# Designing a nanobody against a bacterial sporulation protein

The surface this nanobody covers lies on the beta strands of a sporulation protein from an Oscillospiraceae bacterium. It offers exposed backbone for hydrogen bonding, a patch of aliphatic and aromatic side chains, and positively charged arginines.

Target sequence: MRQKSDLLARAIRYLDIPREALPGGFGITVSGQSSMTVRGCRRILHYSAERIRLLLGGKRALSICGRGLVCTVFEGGQATVEGLIETIGFEEVKRDAP

Starting nanobody: QVQLQESGGGLVQAGDSLRLSCAASGRTFSINAMGWFRQAPGKEREFVAGIFWSIDYTHYADFVKGRFTISRDNVKNTVYLQMNSLKPEDTAVYYCAASVGDVDYEEQGEYDYWGQGTQVTVSS

The predicted pose of the binder on its target:
């Protein structure tokens, strides 16, 4: 599938503006299956060696599943997760129960 | 499948310190986070402090700032609340709670298992 460009997305990339600087934005960088940096995360929702879940903007959660996972950095809206990363997914979170 | 037992409560004077313990048993490997809540007579239960089970990531209620410290010993499956500089308004039943799912520390509805509570009474 070819990625289609629009003018705004092209300008952002050309000007080297990170998407996490935009309102509600976040960025994810994955190095192989061993290291992952998440920018624009707000807090940890769940933490274990098999699953780490991070709150992002706009009631979104990032779910990271694998083995031997550790969060080596969590500060300044940025988290670094290391270990064997097997699955990365996005989910919505509920702040209030109905 | 998780049982929690608090201990360490009692009657103390204002300014004293007290350390609460919460021993967890059962499927403790499933715990994501532990928390302490308290309930004074006639009031709603309120959050005191929370800690993740697998990492020293903690959160405290605003009224606690600097006086209480939460900690854990995963070898003993125990969470502690060190309470310093106690005030009469700290008088309450203190409850230990555990969550096996996602947690927003202050939301008591996100905690799945609860202890029976331990009374802390602080006299003037």
């Amino acid at each position: 599938m070819r990625q289609k460009s629009d003018l705004l997305a092209r300008a952002i990339r050309y000007l080297d503006i990170p998407r996490e600087a935009l309102p509600g934005g976040f960025g994810i960088t994955v190095s192989g299956q061993s290291s992952m940096t998440v920018r624009g995360c707000r807090r940890i929702l769940h933490y274990s060696a098999e699953r780490i879940r991070l709150l992002l903007g706009g009631k979104r959660a990032l779910s990271i599943c694998g083995r031997g996972l550790v969060c080596t950095v969590f500060e300044g809206g940025q988290a670094t997760v290391e270990g064997l990363i097997e699955t990365i997914g996005f989910e919505e979170v509920k702040r209030d129960a109905p | 499948q998780v049982q929690l037992q608090e201990s360490g409560g009692g009657l103390v004077q204002a300014g004293d310190s007290l350390r609460l313990s919460c021993a967890a048993s059962g499927r403790t490997f499933s715990i994501n986070a532990m928390g302490w809540f308290r309930q004074a007579p006639g009031k709603e239960r309120e959050f005191v402090a929370g800690i993740f089970w697998s990492i020293d990531y903690t959160h405290y209620a605003d009224f606690v700032k600097g006086r209480f410290t939460i900690s854990r010993d995963n070898v003993k499956n125990t969470v502690y609340l060190q309470m310093n500089s106690l005030k009469p308004e700290d008088t309450a039943v203190y409850y230990c709670a555990a969550s096996v799912g996602d947690v927003d520390y202050e939301e008591q509805g996100e905690y799945d298992y609860w202890g029976q509570g331990t009374q802390v009474t602080v006299s003037s």

Every structure and outcome here is a computer prediction, and none has been measured. Residues are numbered sequentially along each chain, without an antibody numbering scheme.

At the start, the nanobody's CDR1 loop uses N32 to hydrogen bond to the backbone of target L45 and Y47. In CDR2, F52, S54, I55 and Y57 together cover the target's I44 to Y47 stretch and its F74. In CDR3, V103 pairs backbone to backbone with target L45, while D102 and D104 form salt bridges with target R53 and R43, respectively. Each variant is compared with the parent sequence, the best design so far.

1. Y57W, in CDR2, is predicted to be neutral, so the parent sequence stays. Tyrosine rests against target I44 and F74. Tryptophan keeps both and reaches target C71, but the binder's F52 loses touch with target L45. The site appears to tolerate a larger aromatic ring without rewarding it.

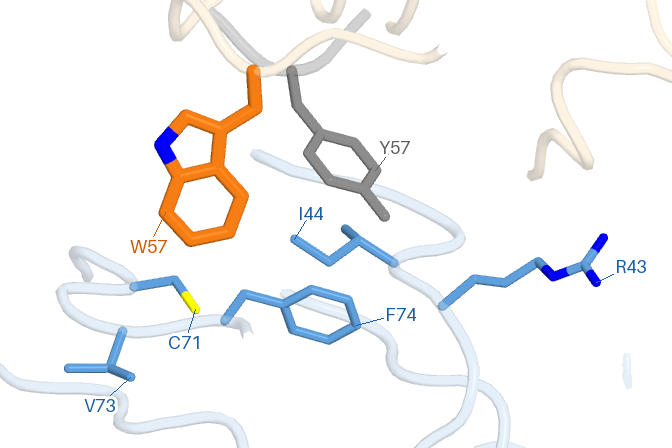
Y57W, with the old side chain in gray, the new one in orange, and target residues including I44, C71 and F74 in blue. These views use one predicted model apiece and draw its polar contacts as dashes; the text goes by what most predictions agree on, which may be fewer bonds.

2. With V103F in CDR3, computed binding goes down. Valine holds target L45 through a hydrogen bond between backbones, and the phenylalanine variant cannot be placed reliably on the target. Beta-branched valine favors an extended backbone, so it may suit this strand pairing better than a bulky ring does.

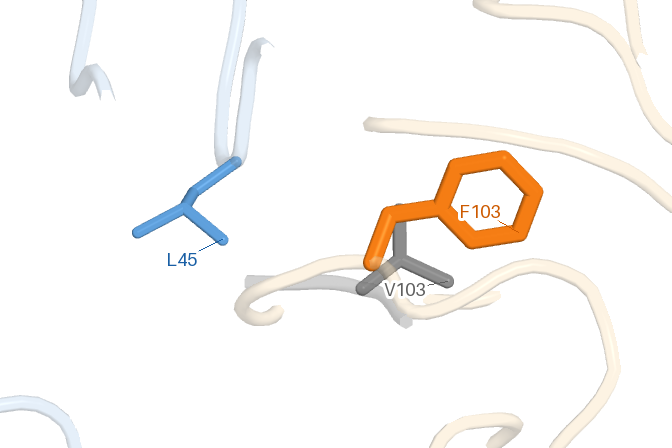
V103F beside target L45.

3. Y57P comes out behind in the prediction. The tyrosine ring that covers target I44 and F74 is gone, and no dependable binding arrangement emerges. Proline offers less surface and restricts the backbone, either of which could unsettle CDR2.

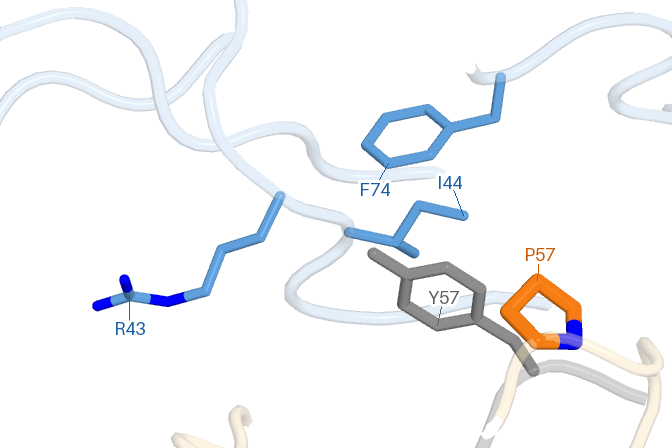
Y57P with target R43, I44 and F74.

4. The CDR3 variant D102Q is expected to be a weaker binder. Aspartate lies against target L45 and pairs its negative charge with target R53. The variant's placement is uncertain, but neutral glutamine cannot make that salt bridge, which is the likely cost.

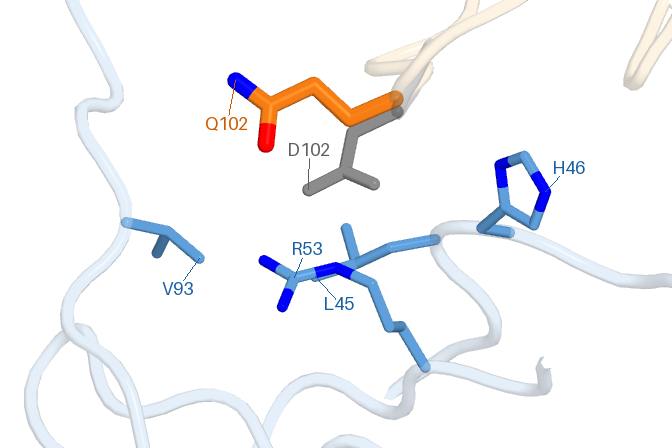
D102Q overlaid on the parent's pose, with target L45, H46, R53 and V93.

5. I55V/G101F sends computed binding sharply down. In the parent, I55 of CDR2 leans on target Y47, and G101 of CDR3 just grazes target L45 and H46. The variant has no trustworthy pose. Valine shortens a hydrophobic side chain and phenylalanine adds bulk where glycine allows flexibility, but their effects cannot be separated.

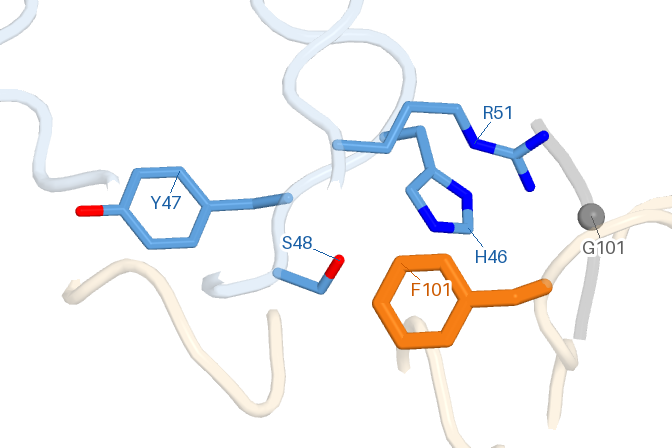
G101F overlaid on the parent's pose, with target H46, Y47, S48 and R51.

6. N32Y, in CDR1, is predicted to be strongly deleterious. Asparagine sits against target H46 and hydrogen bonds to the backbone on either side, at L45 and Y47. With tyrosine, the complex is not modelled convincingly. A long aromatic side chain probably cannot copy a compact amide that both donates and accepts hydrogen bonds.

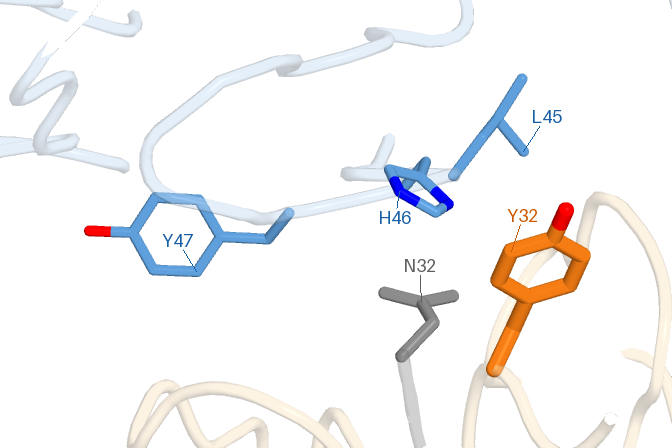
N32Y next to target L45, H46 and Y47.

7. With N32T, the modelled interface deteriorates. Threonine is small and polar, yet this variant also lacks a reliable pose. Polarity alone seems insufficient: bonding to the backbone of target L45 and Y47 may require asparagine's particular reach and geometry.

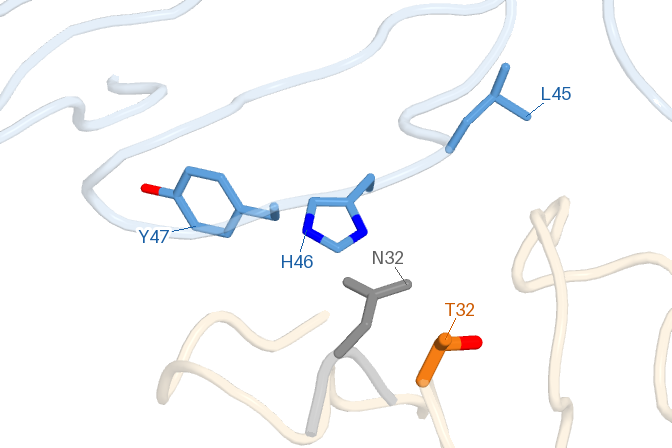
N32T with the target strand from L45 to Y47.

8. N32F/F52L falls behind in the prediction. It removes the CDR1 amide that bonds to the target backbone, along with the CDR2 ring lying across target I44 to Y47. The new contacts are too uncertain to read. The result agrees with the other swaps at position 32, but says little about F52L alone.

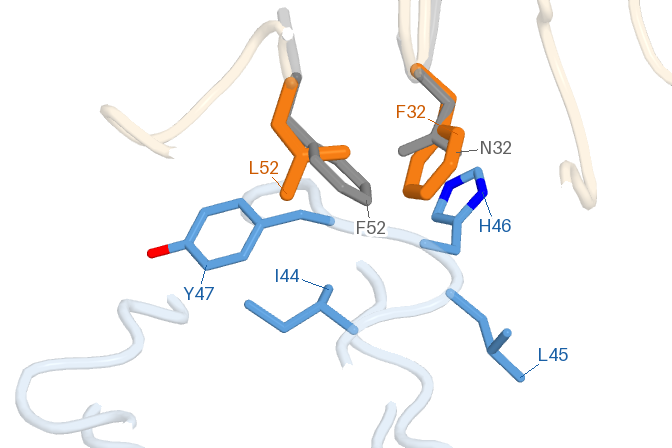
N32F/F52L superimposed on the parent's pose, with target I44, L45, H46 and Y47.

9. With D104Y in CDR3, computed binding goes up substantially. Aspartate's salt bridge to target R43 gives way to a ring that contacts target R43, L45, L55, V93, D96 and A97. Y104 also hydrogen bonds to the backbone of A97 and, through its own backbone, to R43. The nanobody shifts, bringing its Y57 and H59 against target R43 and letting Y57 bond to the backbone of target I44. The gain plausibly comes from bridging the target's strands and its C-terminal tail. This variant becomes the parent sequence.

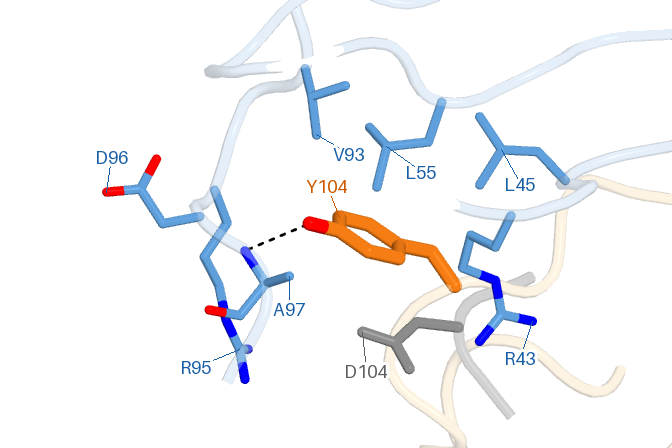
D104Y among target residues including R43, L45, L55, V93 and A97.

10. E110D, in CDR3, comes out far behind in the prediction. Neither glutamate nor aspartate touches the target consistently here. Elsewhere, target R43 loses its hydrogen bond with the binder's V103 backbone and its packing with Y104. An indirect effect on loop shape is possible, though the contacts do not readily explain so large a drop.

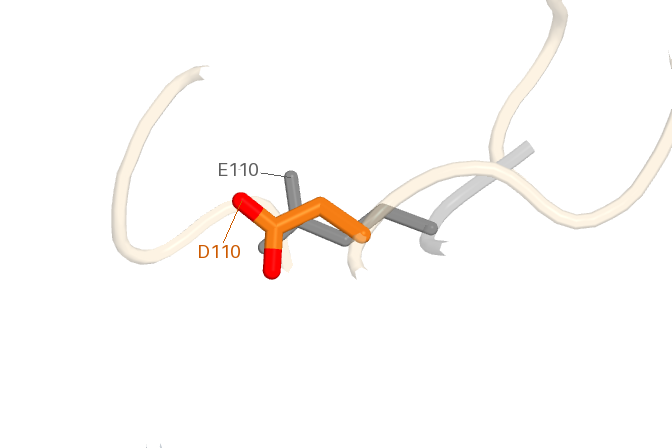
E110D, with no target residue near enough to be drawn.

11. V103L is expected to make a much weaker binder. Valine's backbone bonds to target R43 and L45, whereas leucine only brushes L45. The binder's Y57 and Y104 also lose hydrogen bonds, and its H59 leaves target R43. As with phenylalanine, giving up a compact, beta-branched residue seems to disturb the backbone pairing.

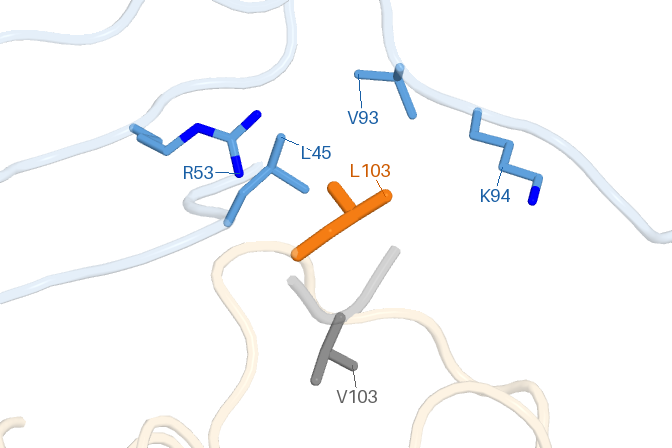
V103L with the parent overlaid on the new pose, near target L45, R53, V93 and K94.

12. The modelled interface deteriorates badly with Y57L. Tyrosine contacts target R43, I44 and F74 and bonds to the I44 backbone, while leucine retains only the packing against I44. The binder's V103 and Y104 also lose contacts with target R43. Given that tryptophan is tolerated in variant 1, a broad aromatic surface seems to matter more than hydrophobicity alone.

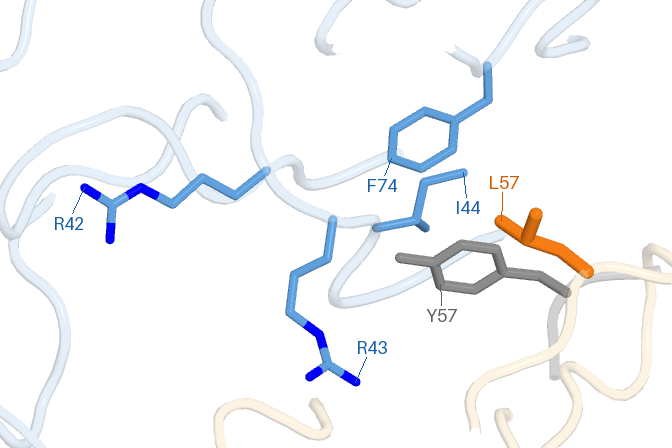
Y57L with target R42, R43, I44 and F74.

13. Y105L/E106I, both in CDR3, is predicted to be highly deleterious. Y105 lies against target R95 and D96 and bonds to their backbone, while leucine makes no lasting contact. E106 forms a salt bridge with target R43, while isoleucine merely skims target D96. The pose moves, the binder's S54 leaves target Y47, and its V103 and Y104 lose their backbone bonds to R43. Either swap, or both, could be responsible.

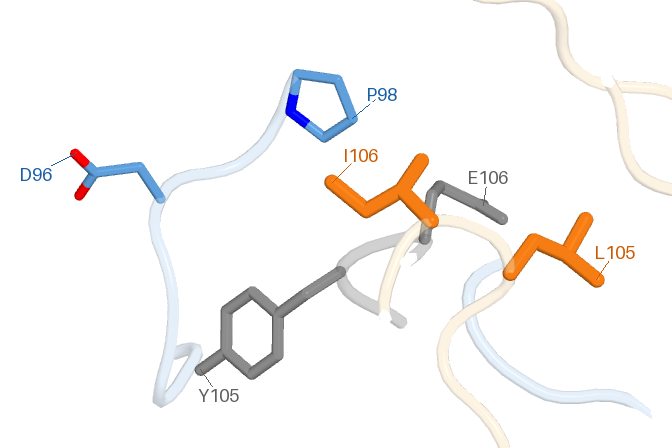
Y105L/E106I with the parent overlaid on the new pose, beside target D96 and P98.

14. S54R/Y105L comes out ahead in the prediction and becomes the parent sequence. In CDR2, arginine rests on target Y47, as serine does. Leucine gives up tyrosine's hold on target R95 and D96 and scarcely reaches target R43. The binder's I55 gains target C71, but F52 loses target Y47, Y57 its bond to target I44, and H59 its contact with R43. These contacts do not explain the gain, and neither swap can claim it alone. Since Y105L is tolerated here, suspicion for variant 13 leans toward E106I.

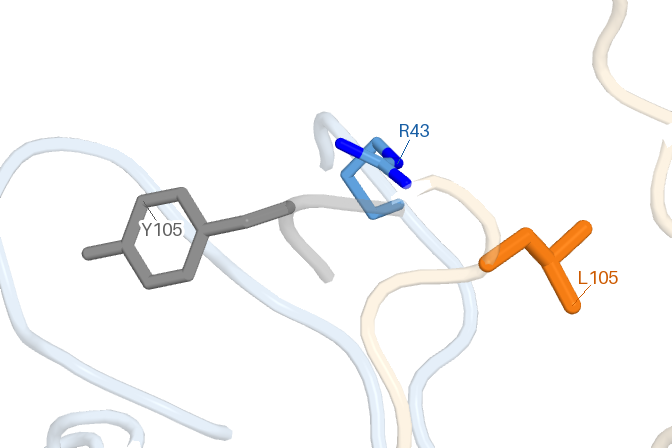
Y105L with the parent superimposed on the new pose, near target R43.

15. Computed binding goes down with Y57G/E110Q. Glycine abandons tyrosine's packing against target I44 and F74, while glutamine gains hydrogen bonds with target R95 and D96. The binder's R54, D102 and Y104 pick up contacts, but F52 loses target L45 and I55 loses target C71. Earlier swaps at position 57 suggest that the missing ring outweighs the additions, although this pair cannot establish it.

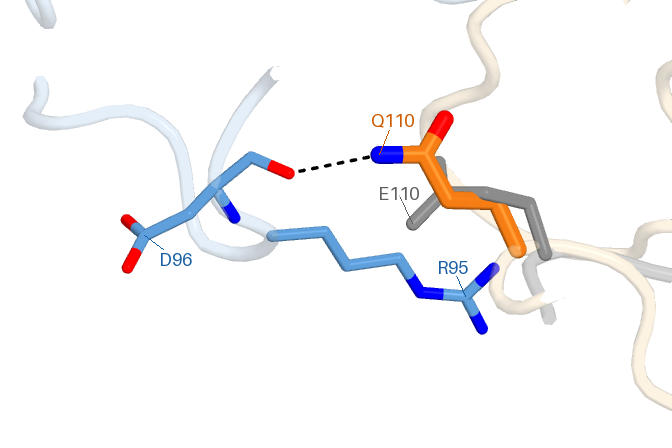
E110Q beside target R95 and D96.

16. E110D, now made in the current parent sequence, is predicted to be beneficial and is carried forward. Glutamate has no stable partner on the target, but the shorter aspartate forms a salt bridge with target R95. The same swap makes no such bridge in variant 10, where computed binding falls steeply. The two backgrounds differ by S54R/Y105L, so perhaps removing Y105 from R95 frees that arginine for a new partner.

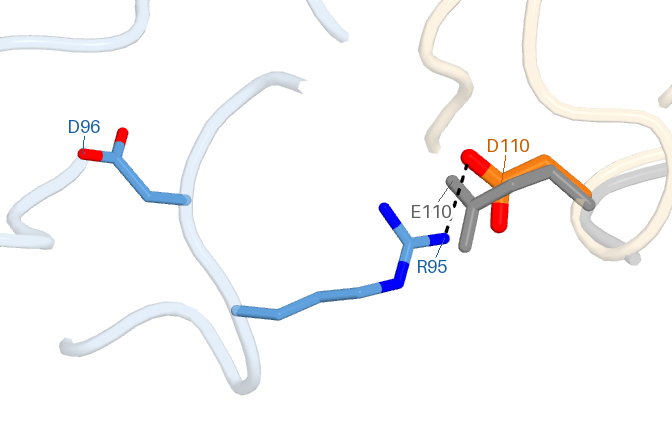
E110D with target R95 and D96.

17. N32E/Y104W is expected to be a far weaker binder. Glutamate still touches target H46 but loses asparagine's bonds to the backbone of L45 and Y47. Tryptophan contacts target R43 and L55, giving up tyrosine's contacts with L45 and the tail from R95 to P98. The binder's D102 also comes away from target L45. Both swaps remove hydrogen bonds to the target backbone, so both may contribute.

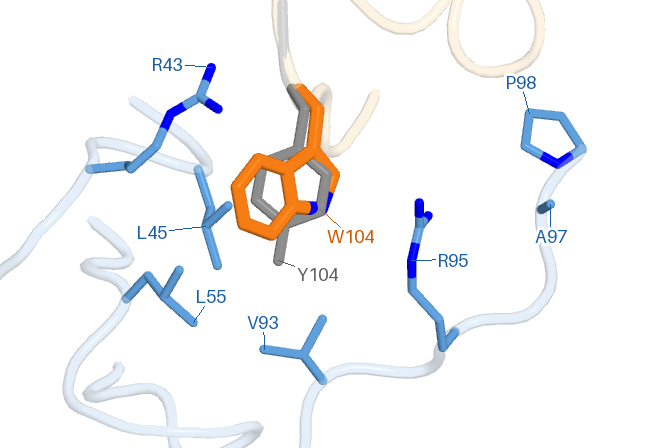
Y104W among target residues including R43, L45, L55, R95 and A97.

The best design overall is variant 16, which carries S54R/D104Y/Y105L/E110D. Its interface is modelled with confidence, and its predicted binding is far better than that of the starting nanobody.

Final sequence: QVQLQESGGGLVQAGDSLRLSCAASGRTFSINAMGWFRQAPGKEREFVAGIFWRIDYTHYADFVKGRFTISRDNVKNTVYLQMNSLKPEDTAVYYCAASVGDVYLEEQGDYDYWGQGTQVTVSS

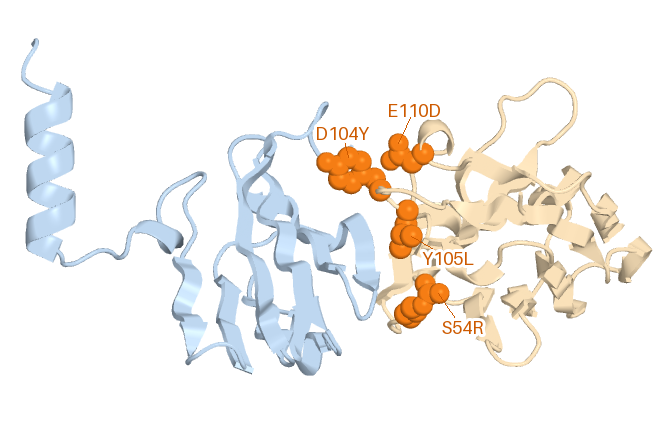
The final complex, with the target in pale blue, the binder in pale orange, and side chains that differ from the start as orange spheres.

The predictions favor a binder that holds the target's exposed strand by its backbone. That calls for asparagine at binder position 32 and a compact valine at 103. Beside them, CDR2 covers the hydrophobic patch, with an aromatic ring at 57 against target I44 and F74, supported by F52 and I55. Tyrosine at 104 gives the largest predicted gain, apparently because it can lie against target L45 and L55 while hydrogen bonding to the tail.

Around this core, the predictions favor acidic side chains facing the target's arginines: binder D102 with R53, E106 with R43, and D110 with R95, the last only with S54R/Y105L in place. Charge pairing is not always the best use of a position, as D104Y shows. The swaps to avoid, on this computed evidence, are those that replace the amide at 32, enlarge the side chain at 103, remove the aromatic ring at 57 or neutralize the charge at 102.